Substitutions in a minibinder against an archaeal PIN family protein

The starting design is a helical minibinder of 71 residues that lays its first two helices against a largely helical surface. Its target is a putative PIN family toxin of a toxin-antitoxin system from a Candidatus Bathyarchaeota archaeon. All structures and binding effects described here are computed, not measured in a laboratory.

Target sequence: MKPRLVVDTNVLLSGIFFEKGNEAQVLKLVLEDRVGLLASLETLEELRETLARPKFHLSPPMSLAMFQAILGKCEVVLNTTEAEIRCRDKDDQKFLDCAHTGRADYLVTGDPDLLDMRQVGRTRILRAAELIRELKENGTRKRSDQGSLPKLKPSVREKHDRFD

Starting design: MFRMIFLVIELIQELKDNGSDTEELKELIKYVYADVSQILEDIADDEDAEEEKEQAEEAMEALKEIYEELN

Backbone model:
């Protein structure tokens, strides 16, 4: 059962534009389907608008294509519930609402206002570095024969243990 | 950045396979190719960016192949 994350916009952007670092590792896990990426209409709209900002120097078609590629990796959370979330920063509320409604395991952010909350319901709020460390500990269990799949495909691709 | 660029190229391939409008897809490919070409030009003199140069060239070649298959 793979972890399900809400990831704030700045962490996603950092993973997109910088090849190294913990944010890049989070994005890599999303793209490899090692984690679930939850998003709501509100968080997706913020991502779309932010990718289109001129400071990233992407042509509009490239900006849209990157957005669509990320959207294709998302589990879209609908009908987000707002009432129980106690965030006073309205810009951060959409991530909390998405995590709450989608029952996220983690909310990944660098925002101190969110990090100071530490946990909301079942969702732990942590930095990309902390997430990577936590998933590295959990990922080491893949070695037990709980692997549901025999190694039938000759691993057309894979030696990647950069994460481990 | 190149991880996302290759994901965009995969999306372009899927759009082609699903029968998306050929002229719109060609235009998208031209914009993506131009953006990658600009990246390659920006790092051309950076001796420490050899892997990035290879990735840019690989991406441009993949885009060119898809473009020609649409003709």
């Amino acid at each position: 059962m793979k972890p399900r994350l809400v990831v704030d916009t700045n962490v996603l952007l950092s993973g997109i534009f910088f090849e190294k670092g913990n944010e890049a590792q989070v994005l890599k896990l999303v793209l490899e389907d090692r984690v679930g990426l939850l998003a709501s209409l509100e968080t997706l709209e913020e991502l779309r608008e932010t990718l289109a900002r001129p400071k990233f120097h992407l042509s509009p078609p490239m900006s849209l294509a990157m957005f669509q590629a990320i959207l294709g990796k998302c589990e879209v959370v609908l009908n987000t519930t707002e009432a129980e979330i106690r965030c006073r920063d309205k810009d951060d509320q959409k991530f909390l609402d998405c995590a709450h409604t989608g029952r996220a395991d983690y909310l990944v952010t660098g925002d101190p206002d969110l990090l100071d909350m530490r946990q909301v319901g079942r969702t732990r709020i942590l930095r990309a570095a902390e997430l990577i460390r936590e998933l590295k500990e959990n990922g080491t269990r893949k070695r037990s024969d709980q692997g549901s799949l025999p190694k039938l495909k000759p691993s057309v691709r894979e030696k990647h243990d950069r994460f481990d | 950045m190149f991880r996302m660029i290759f994901l965009v190229i995969e999306l372009i391939q899927e759009l082609k396979d699903n029968g998306s409008d050929t002229e719109e897809l060609k235009e998208l490919i031209k914009y993506v190719y131009a953006d990658v070409s600009q990246i390659l030009e920006d790092i051309a003199d950076d001796e420490d960016a050899e892997e990035e140069k290879e990735q840019a060239e690989e991406a441009m070649e993949a885009l060119k192949e898809i473009y020609e298959e649409l003709n």

The binder's N-terminus hydrogen-bonds with target Ile16 and Glu19. Its first helix covers a mostly nonpolar patch including target Leu27, Leu31, Met66 and Ala69, while its second meets target Ser59, Pro61 and Met62. Each step alters the parent sequence, meaning the best design so far.

Step 1. Binder methionine 4, which packs against target Ile16, Leu27, Met66 and Ile70, changes to phenylalanine. Does this weaken or strengthen the predicted association? Result: It weakens it. The variant has no reliable pose, perhaps because a rigid ring cannot adapt to this pocket as a flexible methionine can.

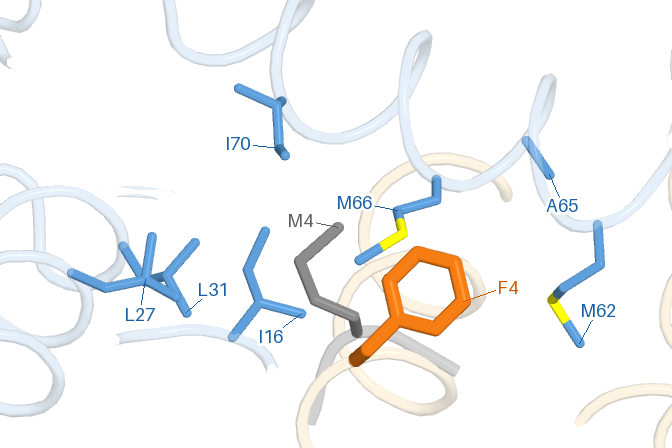
Methionine 4 to phenylalanine near target Ile16, Leu27, Met66 and Ile70, with the old side chain gray, the new one orange and target residues blue. The close-ups each come from a single predicted structure, whose polar contacts are dashed; the description keeps to bonds found in a majority of the models.

Step 2. Binder methionine 4 leaves that same pocket for valine, and valine 8, resting on target Ala65 and Met66, changes to tyrosine. How should the variant rank against the parent sequence in predicted binding? Result: Below it. Its placement is uncertain. Valine may underfill the pocket or tyrosine may crowd the neighboring surface, but the effects cannot be separated.

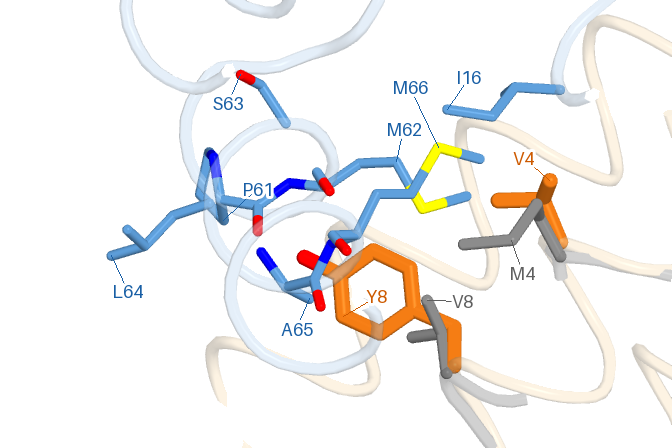
Methionine 4 to valine and valine 8 to tyrosine, overlaid on the earlier pose near target Ile16, Ala65 and Met66.

Step 3. Binder valine 32, which lies against target Met62, changes to leucine. Is this a predicted improvement over the parent sequence? Result: No, it is a step backward. No convincing complex emerges, suggesting that the longer side chain fits poorly beside Met62.

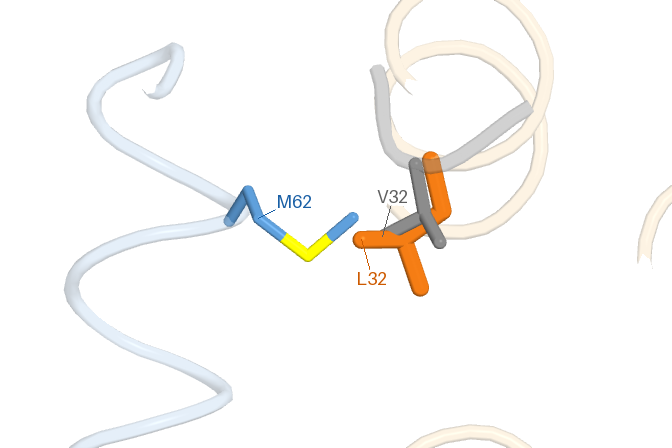
Valine 32 to leucine beside target Met62.

Step 4. Binder phenylalanine 2 changes to methionine and aspartate 35 to asparagine. Phe2 makes a backbone hydrogen bond to target Glu19, while Asp35 hydrogen-bonds with target Ser59 and touches Met62. Would adopting this variant improve predicted binding? Result: No, it is a setback. The pose becomes uncertain. Neutral asparagine may be a poorer partner for Ser59, though either substitution could be responsible.

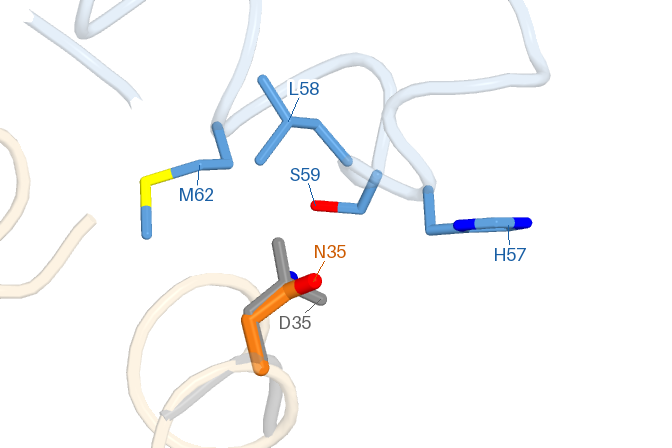
Aspartate 35 to asparagine, overlaid on the earlier pose near target Ser59 and Met62.

Step 5. Binder phenylalanine 2, with its backbone bond to target Glu19, changes to arginine. Is the modelled association weaker or stronger? Result: Weaker. The binder finds no dependable placement. Arginine could make the same backbone bond, so the contacts do not explain the loss.

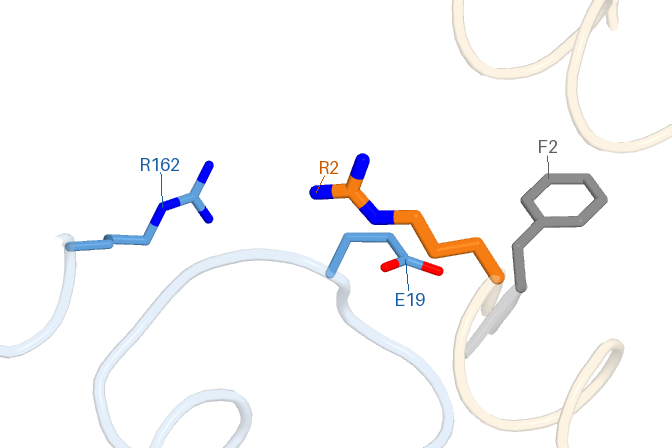
Phenylalanine 2 to arginine, overlaid on the earlier pose near target Glu19 and Arg162.

Step 6. Binder isoleucine 5, which only grazes target Met62 and Met66, changes to glutamate. Where should its predicted binding rank against the parent sequence? Result: Below it. The pose is unreliable, possibly because a charge is costly beside these nonpolar methionines.

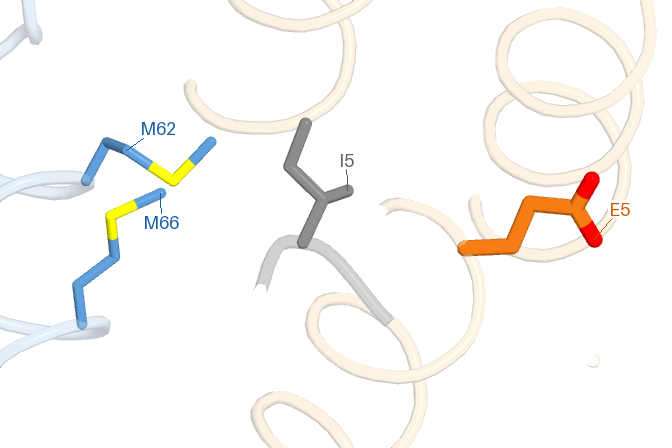
Isoleucine 5 to glutamate, overlaid on the earlier pose near target Met62 and Met66.

Step 7. Binder tyrosine 31, which rests on target Pro61, changes to leucine. Is this an improvement in predicted binding? Result: No, it is a step backward. The complex cannot be placed with confidence. Leucine's branched shape may sit awkwardly against the proline ring.

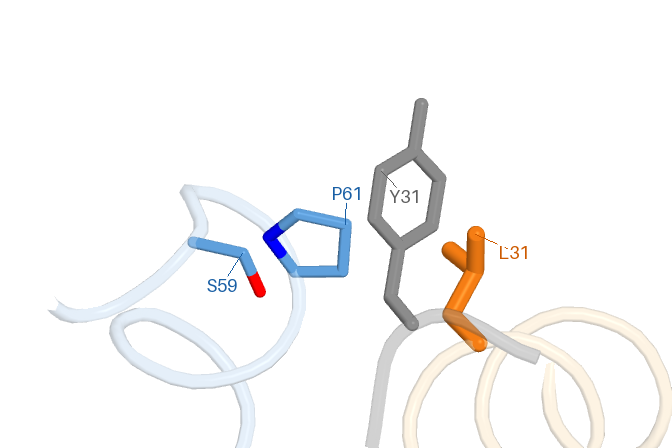
Tyrosine 31 to leucine near target Ser59 and Pro61.

Step 8. Binder leucine 15, in the first helix and without lasting target contact, changes to arginine. Would replacing the parent sequence improve predicted binding? Result: Yes, it is an improvement. The pose shifts, and Arg15 hydrogen-bonds to target Gln68. Its long polar side chain apparently reaches a partner that leucine cannot use. This variant becomes the parent sequence.

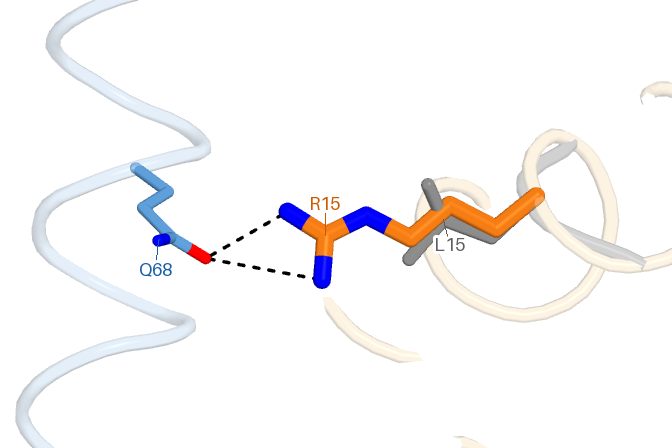
Leucine 15 to arginine near target Gln68, with the old binder overlaid on the new pose.

Step 9. Binder arginine 3 changes to glutamine and leucine 28 to methionine. In the current pose, Arg3 makes a salt bridge and a backbone hydrogen bond with target Glu19, and binder Leu28 touches target Pro61. Does this weaken or strengthen the predicted association? Result: It weakens it. Gln3 leaves Glu19 for target Leu31, and Met28 moves to target Ala65. The new contacts seem not to repay the old, but neither substitution can be singled out.

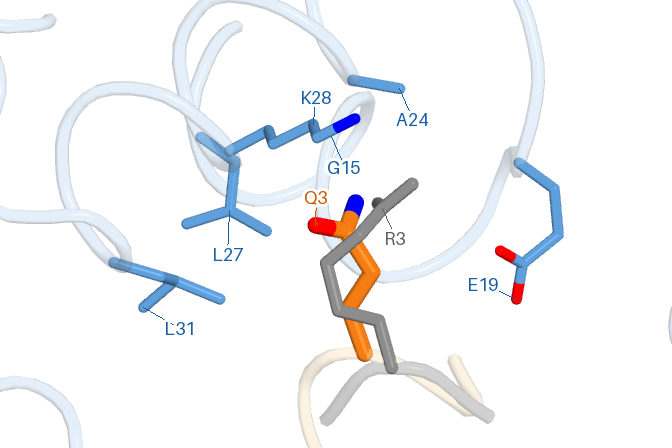
Arginine 3 to glutamine near target Glu19, Lys28 and Leu31.

Step 10. Binder arginine 3, paired with target Glu19, changes to leucine, and tyrosine 31, on target Pro61, changes to alanine. How should the variant rank against the parent sequence in predicted binding? Result: Above it. The binder shifts, Leu3 packs against target Lys28, and Ala31 still touches Pro61. Leucine may suit the lysine's hydrocarbon stem, and alanine may allow a closer approach. Credit cannot be divided, but neither the salt bridge nor the aromatic ring is indispensable. Both substitutions enter the parent sequence.

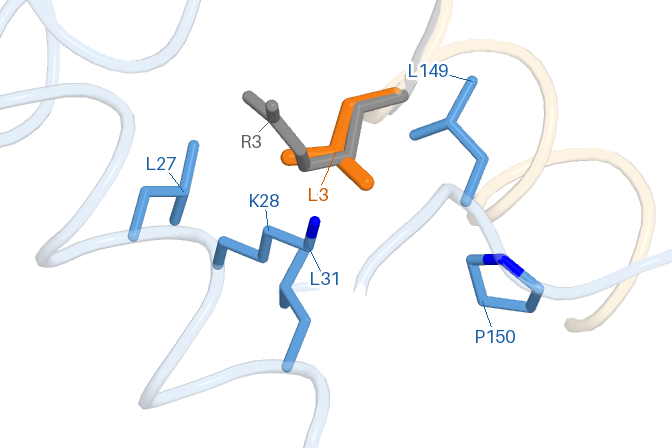
Arginine 3 to leucine near target Leu27, Lys28 and Leu31, with the old binder overlaid on the new pose.

Step 11. Binder leucine 3, against target Lys28, changes to glutamate, and isoleucine 29, with no regular target contact, changes to methionine. Is this a predicted improvement? Result: No, it is a step backward. Glu3 only brushes target Glu19 and Lys28, and Met29 gains no contact. Lost packing or repulsion from Glu19 could explain this, although Met29 may contribute.

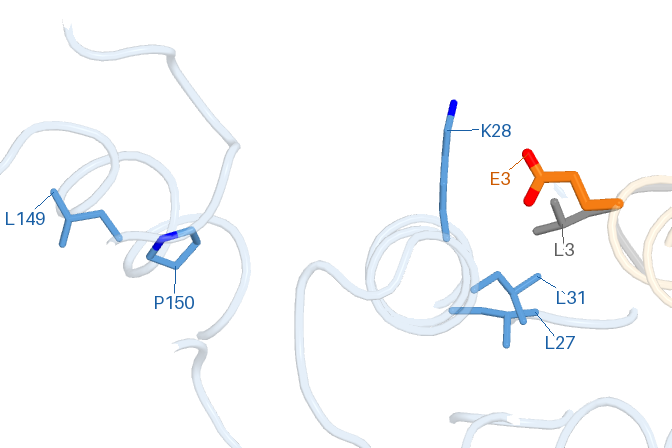
Leucine 3 to glutamate near target Leu27, Lys28 and Leu31.

Step 12. Binder glutamate 10 changes to lysine and glutamate 65, in the third helix, to aspartate. Neither consistently touches the target. Would adopting this variant improve predicted binding? Result: No, it is a lateral change. The new residues also lack steady contacts, which probably explains why even a charge reversal matters little. The parent sequence stays.

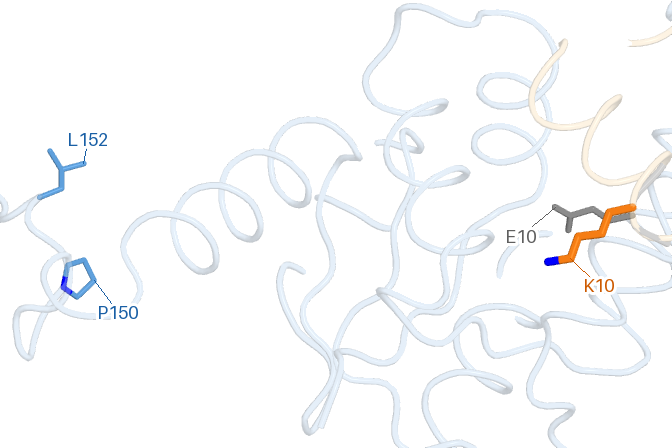
Glutamate 10 to lysine near target Pro150 and Leu152.

Step 13. Binder methionine 1 changes to lysine. Its side chain packs against target Phe17 and Met66, and its backbone hydrogen-bonds with target Ile16 and Glu19. Does this weaken or strengthen the predicted association? Result: It weakens it greatly. The backbone bonds survive, but the packing disappears and the pose shifts. A charged tip appears ill suited to this hydrophobic site.

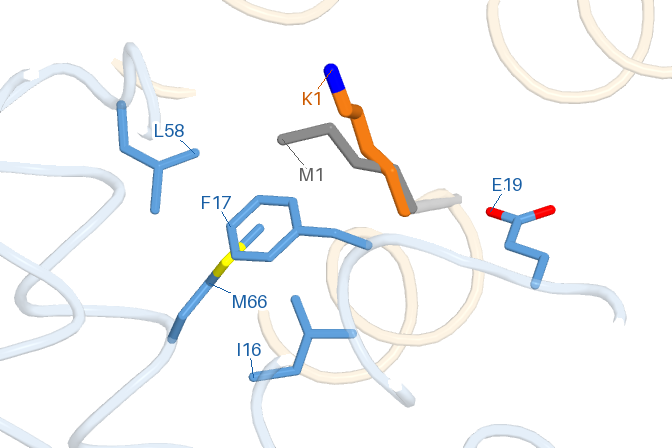
Methionine 1 to lysine near target Ile16, Phe17, Glu19 and Met66.

Step 14. Binder aspartate 35, which hydrogen-bonds to target Ser59 and touches Met62, changes to proline. How should its predicted binding rank against the parent sequence? Result: Far below it. Pro35 loses these contacts and the binder moves, with binder Leu28 now meeting target Ala65. Proline's side chain cannot hydrogen-bond, and it probably distorts the second helix too.

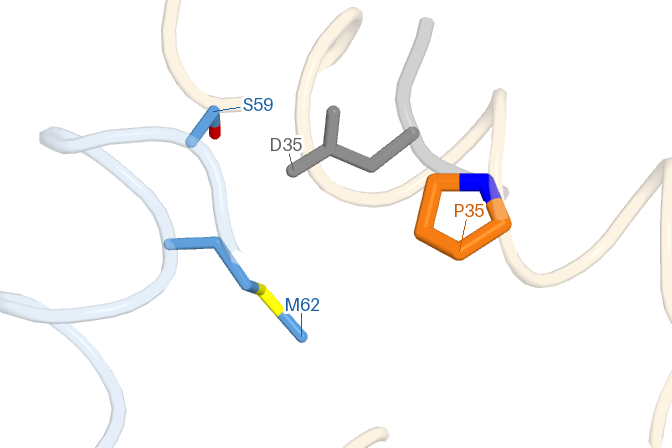
Aspartate 35 to proline near target Ser59 and Met62.

Step 15. Binder tyrosine 67, in the third helix and without steady target contact, changes to phenylalanine. Is this a predicted improvement? Result: No, it is on par. The pose shifts, but Phe67 also stays off the interface, so the hydroxyl seems unimportant. The parent sequence stays.

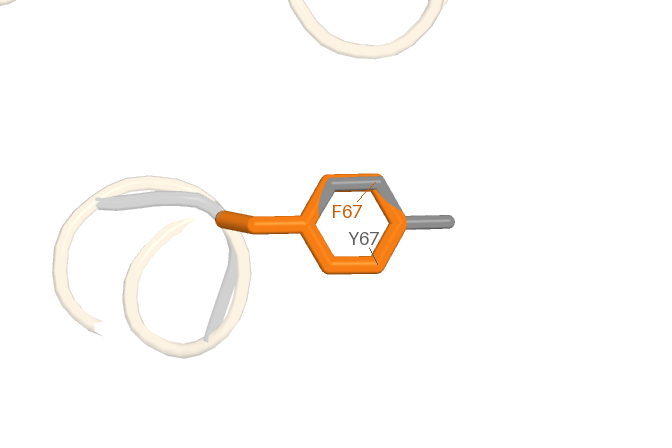
Tyrosine 67 to phenylalanine, with the old binder overlaid on the new pose and no target residue close enough to draw.

Step 16. Binder tyrosine 33 changes to leucine and glutamate 65 to aspartate. Neither has lasting contact with the target. Would replacing the parent sequence improve predicted binding? Result: No, it is a setback. The pose shifts, yet neither new residue engages the target, so contacts offer no explanation. Asp65 appears without evident harm in step 12, which casts suspicion on Leu33 without proving it responsible.

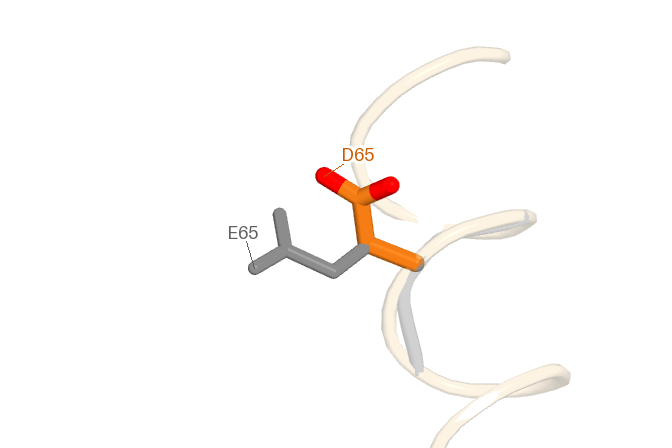
Glutamate 65 to aspartate, with the old binder overlaid on the new pose and no target residue close enough to draw.

Step 17. Binder leucine 7, which packs against target Leu31, Ala69 and Lys73, changes to alanine. Does this weaken or strengthen the predicted association? Result: It strengthens it greatly. Ala7 keeps only Leu31, but binder Met1 now reaches target Leu58, and the backbone of binder Leu3 hydrogen-bonds to target Glu19. Removing bulk probably lets the start of the first helix settle more snugly. This substitution is kept.

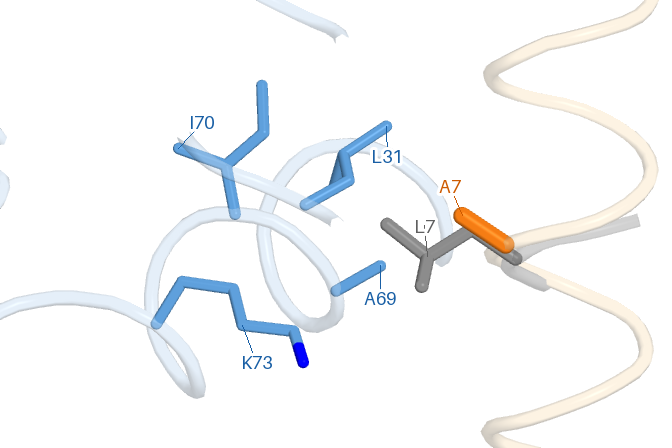
Leucine 7 to alanine near target Leu31, Ala69 and Lys73.

The best design carries Leu3, Ala7, Arg15 and Ala31. Its predicted binding ranks far above that of the starting design, and its interface is modelled with confidence.

Final design: MFLMIFAVIELIQERKDNGSDTEELKELIKAVYADVSQILEDIADDEDAEEEKEQAEEAMEALKEIYEELN

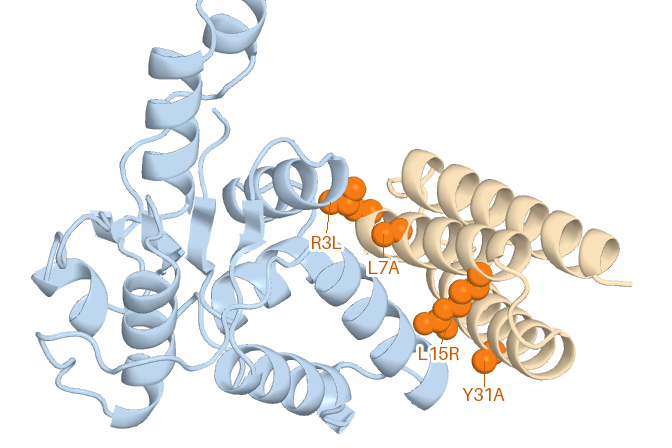
The final complex, with the target pale blue, the binder pale orange and side chains that differ from the start as orange spheres.

The predictions favor a binder whose first three residues offer backbone hydrogen bonds to target Ile16 and Glu19, backed by flexible nonpolar side chains. Binder Met1 lies against target Phe17, Leu58 and Met66, and binder Met4 fills the pocket among target Ile16, Leu27, Leu31, Met66 and Ile70. Along the first helix, they favor a small residue at position 7 and an arginine at 15 reaching target Gln68, with binder Val8 and Leu11 covering the surface from target Ala65 to Ala69. Binder Leu3, beside target Leu27, Lys28 and Leu31, and binder Ala31, on target Pro61, are favored as a pair. The second helix also retains Leu28 on target Pro61, Val32 on target Met62 and Asp35 as a hydrogen-bonding partner for target Ser59.

On the binder, the predictions argue against lysine at 1, arginine at 2, phenylalanine at 4, glutamate at 5, leucine at 7, 31 or 32, and proline at 35. This target appears to want closely fitted hydrophobic side chains with polar contacts around their edge, and no excess bulk to hold the helices away.